A tryptophan on a helix of the lytic amidase, with an aspartate and a glutamate nearby, gave this binding site a broad aromatic face in acidic surroundings. A 65-residue helical minibinder was modelled against it.

Target sequence: MVNVVNKIVVPGRPAVDNGIAYAPFKQVHLHSTGNTKSTMQNEVDFLARNWQNAYYTHLVGIDGNGNAAAWQVAQTNGGAYDVGGDWNWEGYAAIEFAERIETQEQFNAAYAVYVELARQLAQEAGITDFSLDTGDLAGIKTHNFASKTGHGSDHVDPLPFLAKWGVSYDQLKKDIAGGGSVKPTPVQSQPVAKLANDVQYMKQFGYVVWNDKQFHVDDRGYINGMWQVISNELGGLQPTPTTSATEWTNNGVPMSAVDWTDGTPQSSTNGTRFKFKQDRMDIVDYDEPSNGIAVMIDGFKIWCDATVARNA

Starting binder: DEAELAEVRRLNKEVMALFSQLNKKYGMTQYEMVQIYKELKEANGGDPPAALKALIEVMKAMLAQ

A model of the two together, with the target as the first chain:
Amino acid sequence: MVNVVNKIVVPGRPAVDNGIAYAPFKQVHLHSTGNTKSTMQNEVDFLARNWQNAYYTHLVGIDGNGNAAAWQVAQTNGGAYDVGGDWNWEGYAAIEFAERIETQEQFNAAYAVYVELARQLAQEAGITDFSLDTGDLAGIKTHNFASKTGHGSDHVDPLPFLAKWGVSYDQLKKDIAGGGSVKPTPVQSQPVAKLANDVQYMKQFGYVVWNDKQFHVDDRGYINGMWQVISNELGGLQPTPTTSATEWTNNGVPMSAVDWTDGTPQSSTNGTRFKFKQDRMDIVDYDEPSNGIAVMIDGFKIWCDATVARNA
Amino acid sequence: DEAELAEVRRLNKEVMALFSQLNKKYGMTQYEMVQIYKELKEANGGDPPAALKALIEVMKAMLAQ
Repeated sequence: MVNVVNKIVVPGRPAVDNGIAYAPFKQVHLHSTGNTKSTMQNEVDFLARNWQNAYYTHLVGIDGNGNAAAWQVAQTNGGAYDVGGDWNWEGYAAIEFAERIETQEQFNAAYAVYVELARQLAQEAGITDFSLDTGDLAGIKTHNFASKTGHGSDHVDPLPFLAKWGVSYDQLKKDIAGGGSVKPTPVQSQPVAKLANDVQYMKQFGYVVWNDKQFHVDDRGYINGMWQVISNELGGLQPTPTTSATEWTNNGVPMSAVDWTDGTPQSSTNGTRFKFKQDRMDIVDYDEPSNGIAVMIDGFKIWCDATVARNA
Repeated sequence: DEAELAEVRRLNKEVMALFSQLNKKYGMTQYEMVQIYKELKEANGGDPPAALKALIEVMKAMLAQ
């Protein structure tokens, strides 16, 4: 299972929020960026400014520490602005492959993540046939296939990029279909601009201190295969099934937490805030490539952006 | 409803073909197009096929300018 870091920068689910797209979402789309110089963080920064023109849900590539990574940049299960045709409204997820790759070892590691993430997201969408680019509505589809079948704009990605690094279309089809486990290969460091990240800072403490901080409930999101409460201040939070760890209010009035496991909209999220009852929580895991720290809430591992969770 | 989904899919194929032309000619963003759809859906009783048909007519008119 690919560990997916929450880097959401696209607000809500724009196609669903505007009513042009609605369930079922039966496709996972495969892309590559076409930009051999942009870092993963550069791509996320651009997406934050430009999502109204085009957006995708996941970014795969080599991060600022030289490791293969998968970042979620928009909510799943809501279409995207990715293929430039009517299949925008069929997408459960859209995966971009950041083309800033310096070595074959780096490509092999990121490619393994790309294939495994595509299969993982397809399973989340209820896709059972992993044959790439079939004539069926449901399935995993390249942007190239959407274009050639009249369901996308005039694009050929990810195929030229993958071929450059030794993966033919036939090989991609075999790998997506699950002919064997695709394992990440260790990568060496690369000379890239280093991202600021507070994981090293938080490791010195081994805990986070919330100081009674309240967080805004901004939306609900489908992250890592479940509905979660979205707080832009935290980057995402899995639903809390009880009030044992959190206190919830709506416009200053106490409310019970709700379990949003089936994606049913809750009209009460507007003006809803929460805080942690525990001021201090031990950090149970770290992910420097994603700038992530994790805490345990009601038996669930909850990943937070270390910058947001910083003890300062 | 399978019949409504099939009609919506057919209409969306035409909408997105027209969008591609408007994007190329006028720089219309996908967000702008879906905002127009939202307004047309409200004006058409929340009915997706009716809203998509109205959107097609609006987009054709924009391209004719």

All structures and effects described here were computed predictions, judged at the interface, and none was measured. Each mutant was built on the best binder so far, called the reference.

Think of p.Met16Asp as a large downgrade to predicted binding. In the binder's first helix, Met16 had rested against the target's Gly85, Asp86 and Trp89. The mutant could not be placed reliably, but a likely cause was the exchange of a greasy side chain for a negative charge beside Asp86.

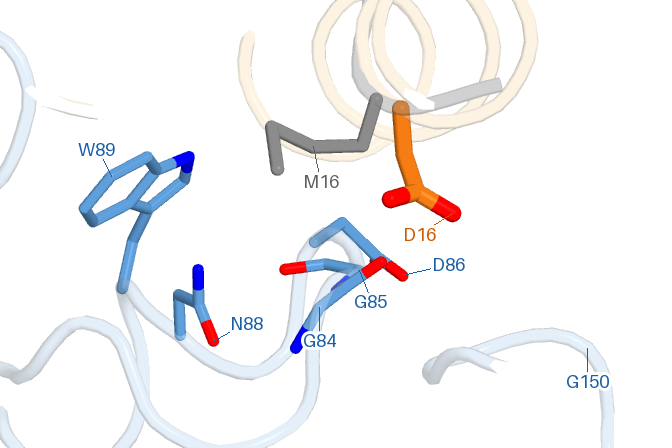
The p.Met16Asp mutant overlaid on the reference pose, with the old side chain gray, the new one orange and target residues, including Gly85, Asp86 and Trp89, blue. These views use one predicted model apiece and draw its polar contacts as dashes; the text counts only contacts that most of the models share.

The interface after p.Met16Ile and p.Met33Leu was predicted to be far less stable. Met33, in the binder's second helix, had only grazed the target's Ile20 and Trp89. Branched side chains may have fitted less well than flexible methionines, but no dependable pose emerged, and neither mutation could be blamed alone.

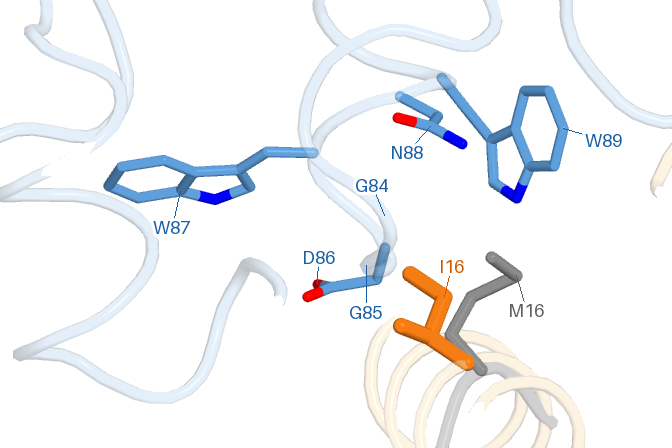
The p.Met16Ile mutation overlaid on the reference pose, near target Gly85, Asp86 and Trp89.

In silico, affinity declined with p.Lys13Thr and p.Tyr37Phe. The binder's Lys13 had lain against target Asp86, and its Tyr37 against target Gly19 and Ile20. Losing a positive charge near the aspartate may have hurt, though the mutant's placement was too uncertain to tell.

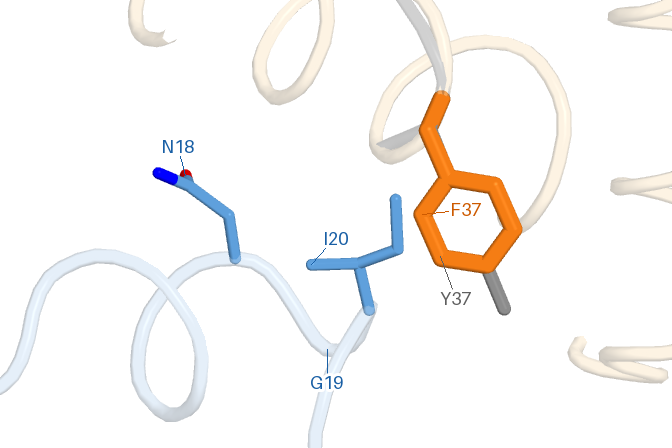
The p.Tyr37Phe mutation overlaid on the reference pose, near target Asn18, Gly19 and Ile20.

The p.Tyr31Asp mutation amounted to a large upgrade in predicted binding. Near the start of the second helix, aspartate kept the tyrosine's contacts with target Trp51 and Gln52, including a backbone-to-backbone hydrogen bond with Gln52. It also touched and hydrogen-bonded to target Tyr81, suggesting that a compact acceptor suited this spot better than a bulky ring. This mutant became the reference.

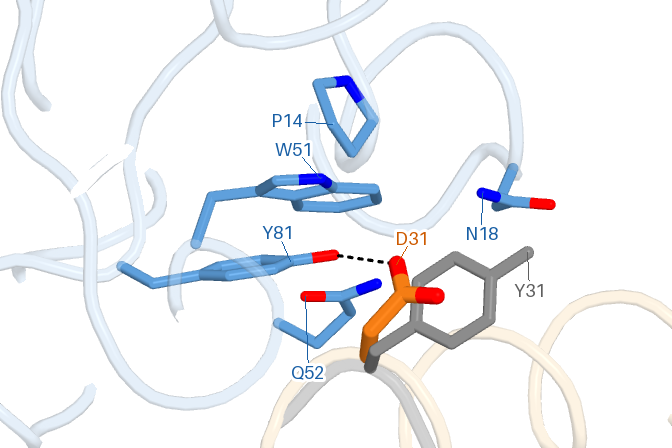
The p.Tyr31Asp mutation among target Trp51, Gln52 and Tyr81.

With p.Phe19His and p.Tyr37Phe, the modelled interface was plausibly more stable. Phe37 still lay against target Gly19 and Ile20, so that packing needed no hydroxyl, while position 19 made no lasting target contact before or after. Elsewhere, hydrogen bonds appeared from binder Asn12 to target Trp89 and from binder Asn23 to target Asn53, and binder Met16 lost touch with Asp86. The credit could not be divided, and both mutations were carried forward.

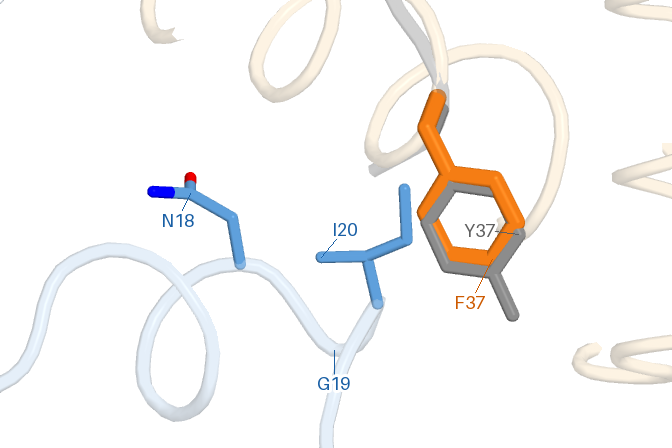
The p.Tyr37Phe mutation beside target Asn18, Gly19 and Ile20.

Computed affinity fell below that of the new reference with p.Lys13Gly and p.Asp31Glu. Glycine gave up most of the lysine's contact with target Asp86 and His151, and it generally weakens helices. Glu31 kept the hydrogen bond to target Tyr81 but no longer nestled against it, and binder Gln30 lost its bond to the Tyr81 backbone. Either mutation could have been responsible.

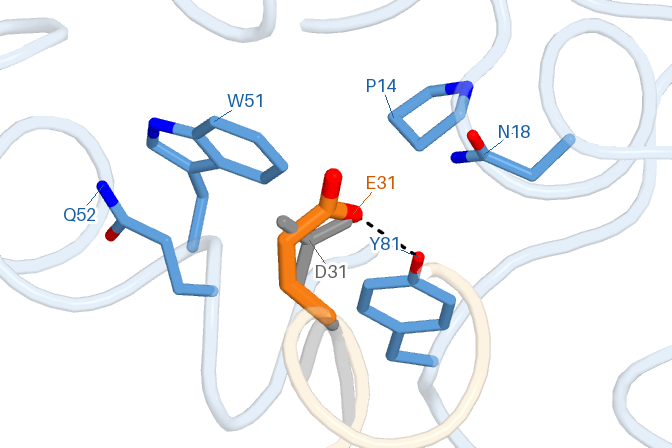
The p.Asp31Glu mutation among target Trp51, Gln52 and Tyr81.

Think of p.Asn12Leu with p.Asp31Gln as neutral for predicted binding. Leu12 traded the hydrogen bond to target Trp89 for added nonpolar contact with target Ile20. Gln31 behaved like glutamate, still bonding to Tyr81 while the packing there and Gln30's bond to its backbone were lost. A gain may have offset a loss, and the reference stayed unchanged.

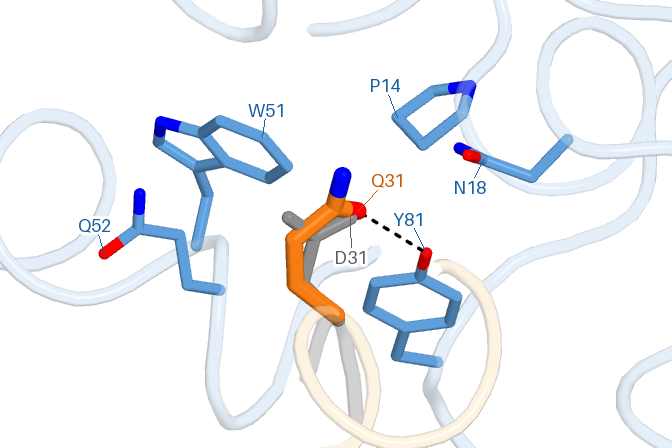
The p.Asp31Gln mutation among target Trp51, Gln52 and Tyr81.

After p.Lys13Met, the modelled interface was about as stable as before. Methionine reached target Asp86 and His151 just as lysine had, which suggested that a long side chain mattered more here than a positive charge. The mutation was not kept.

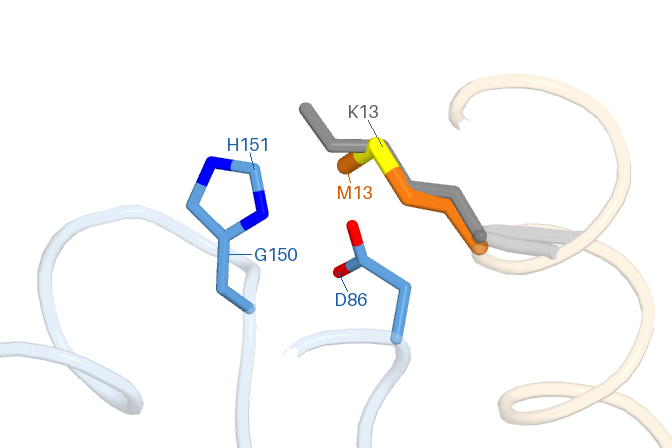
The p.Lys13Met mutation beside target Asp86, Gly150 and His151.

In silico, the p.Arg9Asn mutant's affinity declined relative to the reference. From the first helix, Arg9 had formed a salt bridge with target Glu90, whereas the short, neutral asparagine merely brushed target Asp86. Binder Asn12 also lost its hydrogen bond to Trp89, so the arginine probably both attracted the target and steadied nearby contacts.

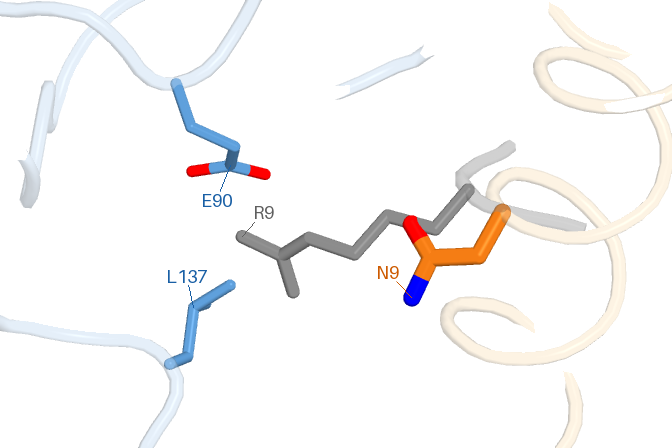
The p.Arg9Asn mutation near target Glu90 and Leu137.

Together, p.Leu5Phe and p.Lys13Glu were a downgrade to predicted binding. Early in the first helix, Phe5 met target Tyr22 more fully than leucine had. Glu13, however, lost target His151 and brought a negative charge close to Asp86. Repulsion was the likelier cause, although the glutamate was not tested alone.

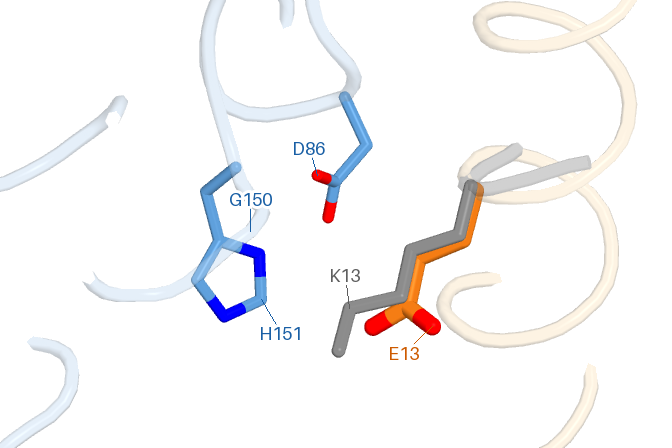
The p.Lys13Glu mutation beside target Asp86, Gly150 and His151.

The interface after p.Met16Thr and p.Phe37Gln was expected to be far less stable. On the target, Thr16 kept Gly85 but lost Trp89, and Gln37 kept Ile20 but lost Gly19. The bond from binder Asn12 to Trp89 also disappeared. Thinning the nonpolar packing on both helices at once probably explained the drop.

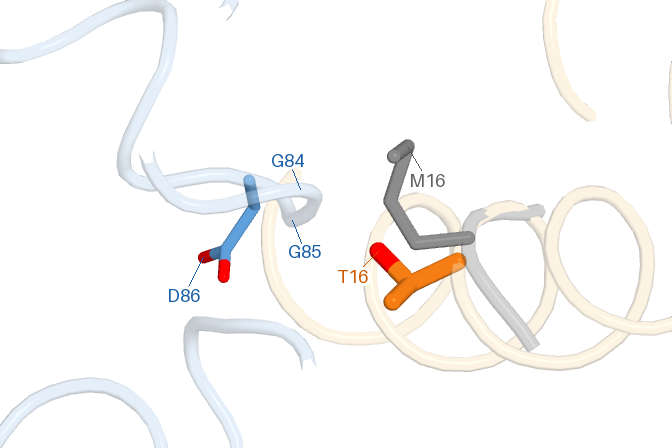
The p.Met16Thr mutation near target Gly84, Gly85 and Asp86, with the reference binder overlaid on the new pose.

Computed affinity with p.Met16Ser and p.Gln30Tyr was on par with the reference. Ser16 lost target Trp89 but hydrogen-bonded to the Asp86 backbone. At the start of the second helix, Tyr30 gave up bonds to target Asn53, Tyr81 and Asn88, yet reached Gly84 and Trp89 and bonded to the Gly85 backbone. Binder Leu52 also met target Ile20. The tyrosine may have covered Trp89 in the methionine's place, but neither mutation was retained.

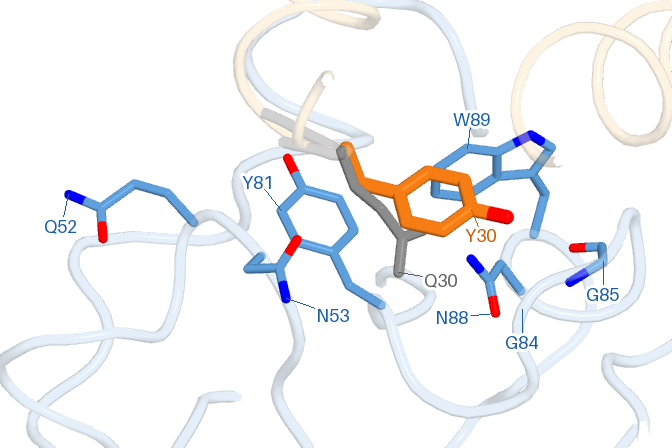
The p.Gln30Tyr mutation among target Tyr81, Gly84, Gly85 and Trp89.

Think of p.Asp31Ile with p.Met33Ile as a large downgrade to modelled binding. Nonpolar Ile31 lost both the hydrogen bond and the packing with target Tyr81, while Ile33 made no persistent target contact. Binder Gln30 also shed its bonds to target Asn53, Tyr81 and Asn88. Side chains that branch close to the backbone may have unsettled this end of the helix.

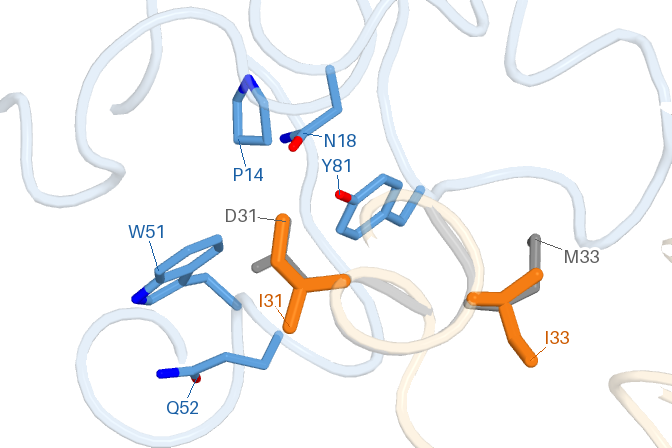
The p.Asp31Ile and p.Met33Ile mutations with target Trp51, Gln52 and Tyr81, the reference binder overlaid on the new pose.

With p.Arg9Asn and p.Asp31Ala, the predicted interface was far less stable. The salt bridge to target Glu90 vanished again. Ala31 held on to target Gln52 but reached neither Trp51 nor Tyr81, and binder Gln30 lost its bond to the Tyr81 backbone. Because p.Arg9Asn alone had cost less, the alanine probably added harm of its own.

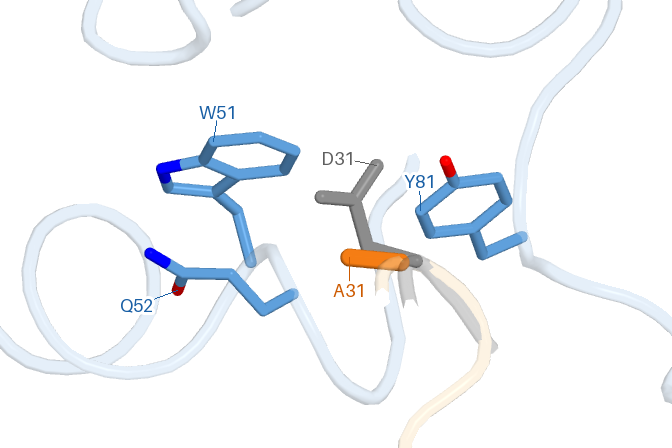
The p.Asp31Ala mutation near target Trp51, Gln52 and Tyr81, with the reference binder overlaid on the new pose.

In silico, affinity improved over the reference with p.Ala17Pro and p.Gln30Thr. Thr30 kept the bonds to the backbones of target Gln52 and Asn53 and still leaned on Tyr81, but dropped those to Asn88 and the Tyr81 backbone. Position 17 had no consistent target contact as either residue. Along the same helix, binder Arg9 gained contact with target Leu137, and binder Met16 regained Asp86. Proline can bend a helix and may have shifted this one, but the contacts did not reveal which mutation helped. Both were kept.

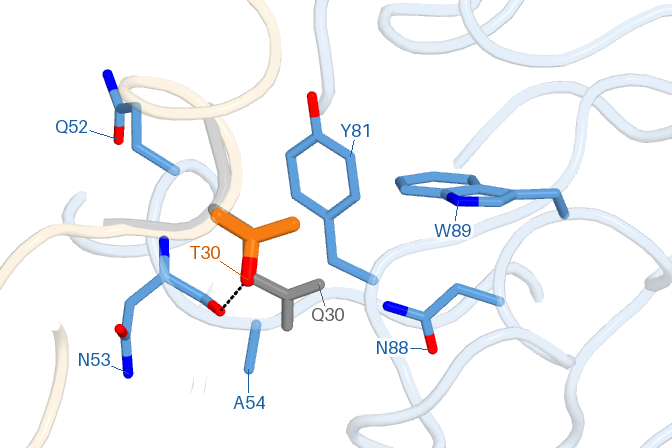
The p.Gln30Thr mutation among target Gln52, Asn53, Tyr81 and Asn88.

That mutant was the best overall, with predicted binding far better than at the start. It carried p.Ala17Pro, p.Phe19His, p.Gln30Thr, p.Tyr31Asp and p.Tyr37Phe.

Final binder: DEAELAEVRRLNKEVMPLHSQLNKKYGMTTDEMVQIFKELKEANGGDPPAALKALIEVMKAMLAQ

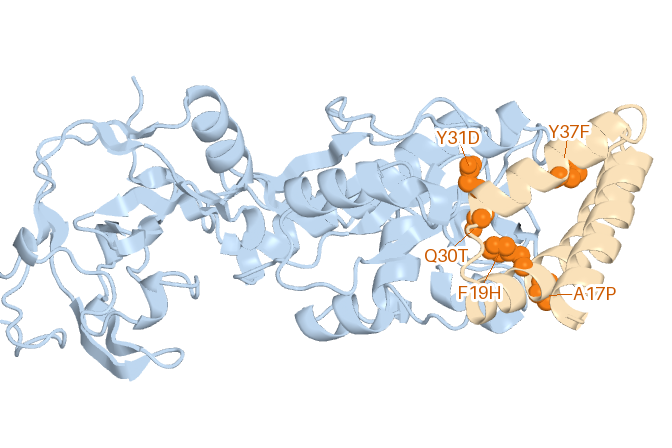
The whole final complex, with the target pale blue, the binder pale orange and side chains that differ from the start as orange spheres.

On the binder's first helix, the predictions favored arginine at 9 to pair with target Glu90, a long lysine or methionine at 13 against Asp86 and His151, and methionine at 16 against Gly85 and Trp89. Serine at 16 was tolerated in a mutant whose Tyr30 reached that tryptophan instead.

On the second helix, the clearest preference was aspartate at 31, which both touched and hydrogen-bonded to target Tyr81. The predictions also favored threonine at 30 beside the target's Gln52 and Asn53, and phenylalanine at 37 over its Gly19 and Ile20, though each arrived with a partner mutation. They argued against acidic side chains facing target Asp86, a short neutral residue at 9, nonpolar residues at 31, and giving up packing on Trp89 without replacing it.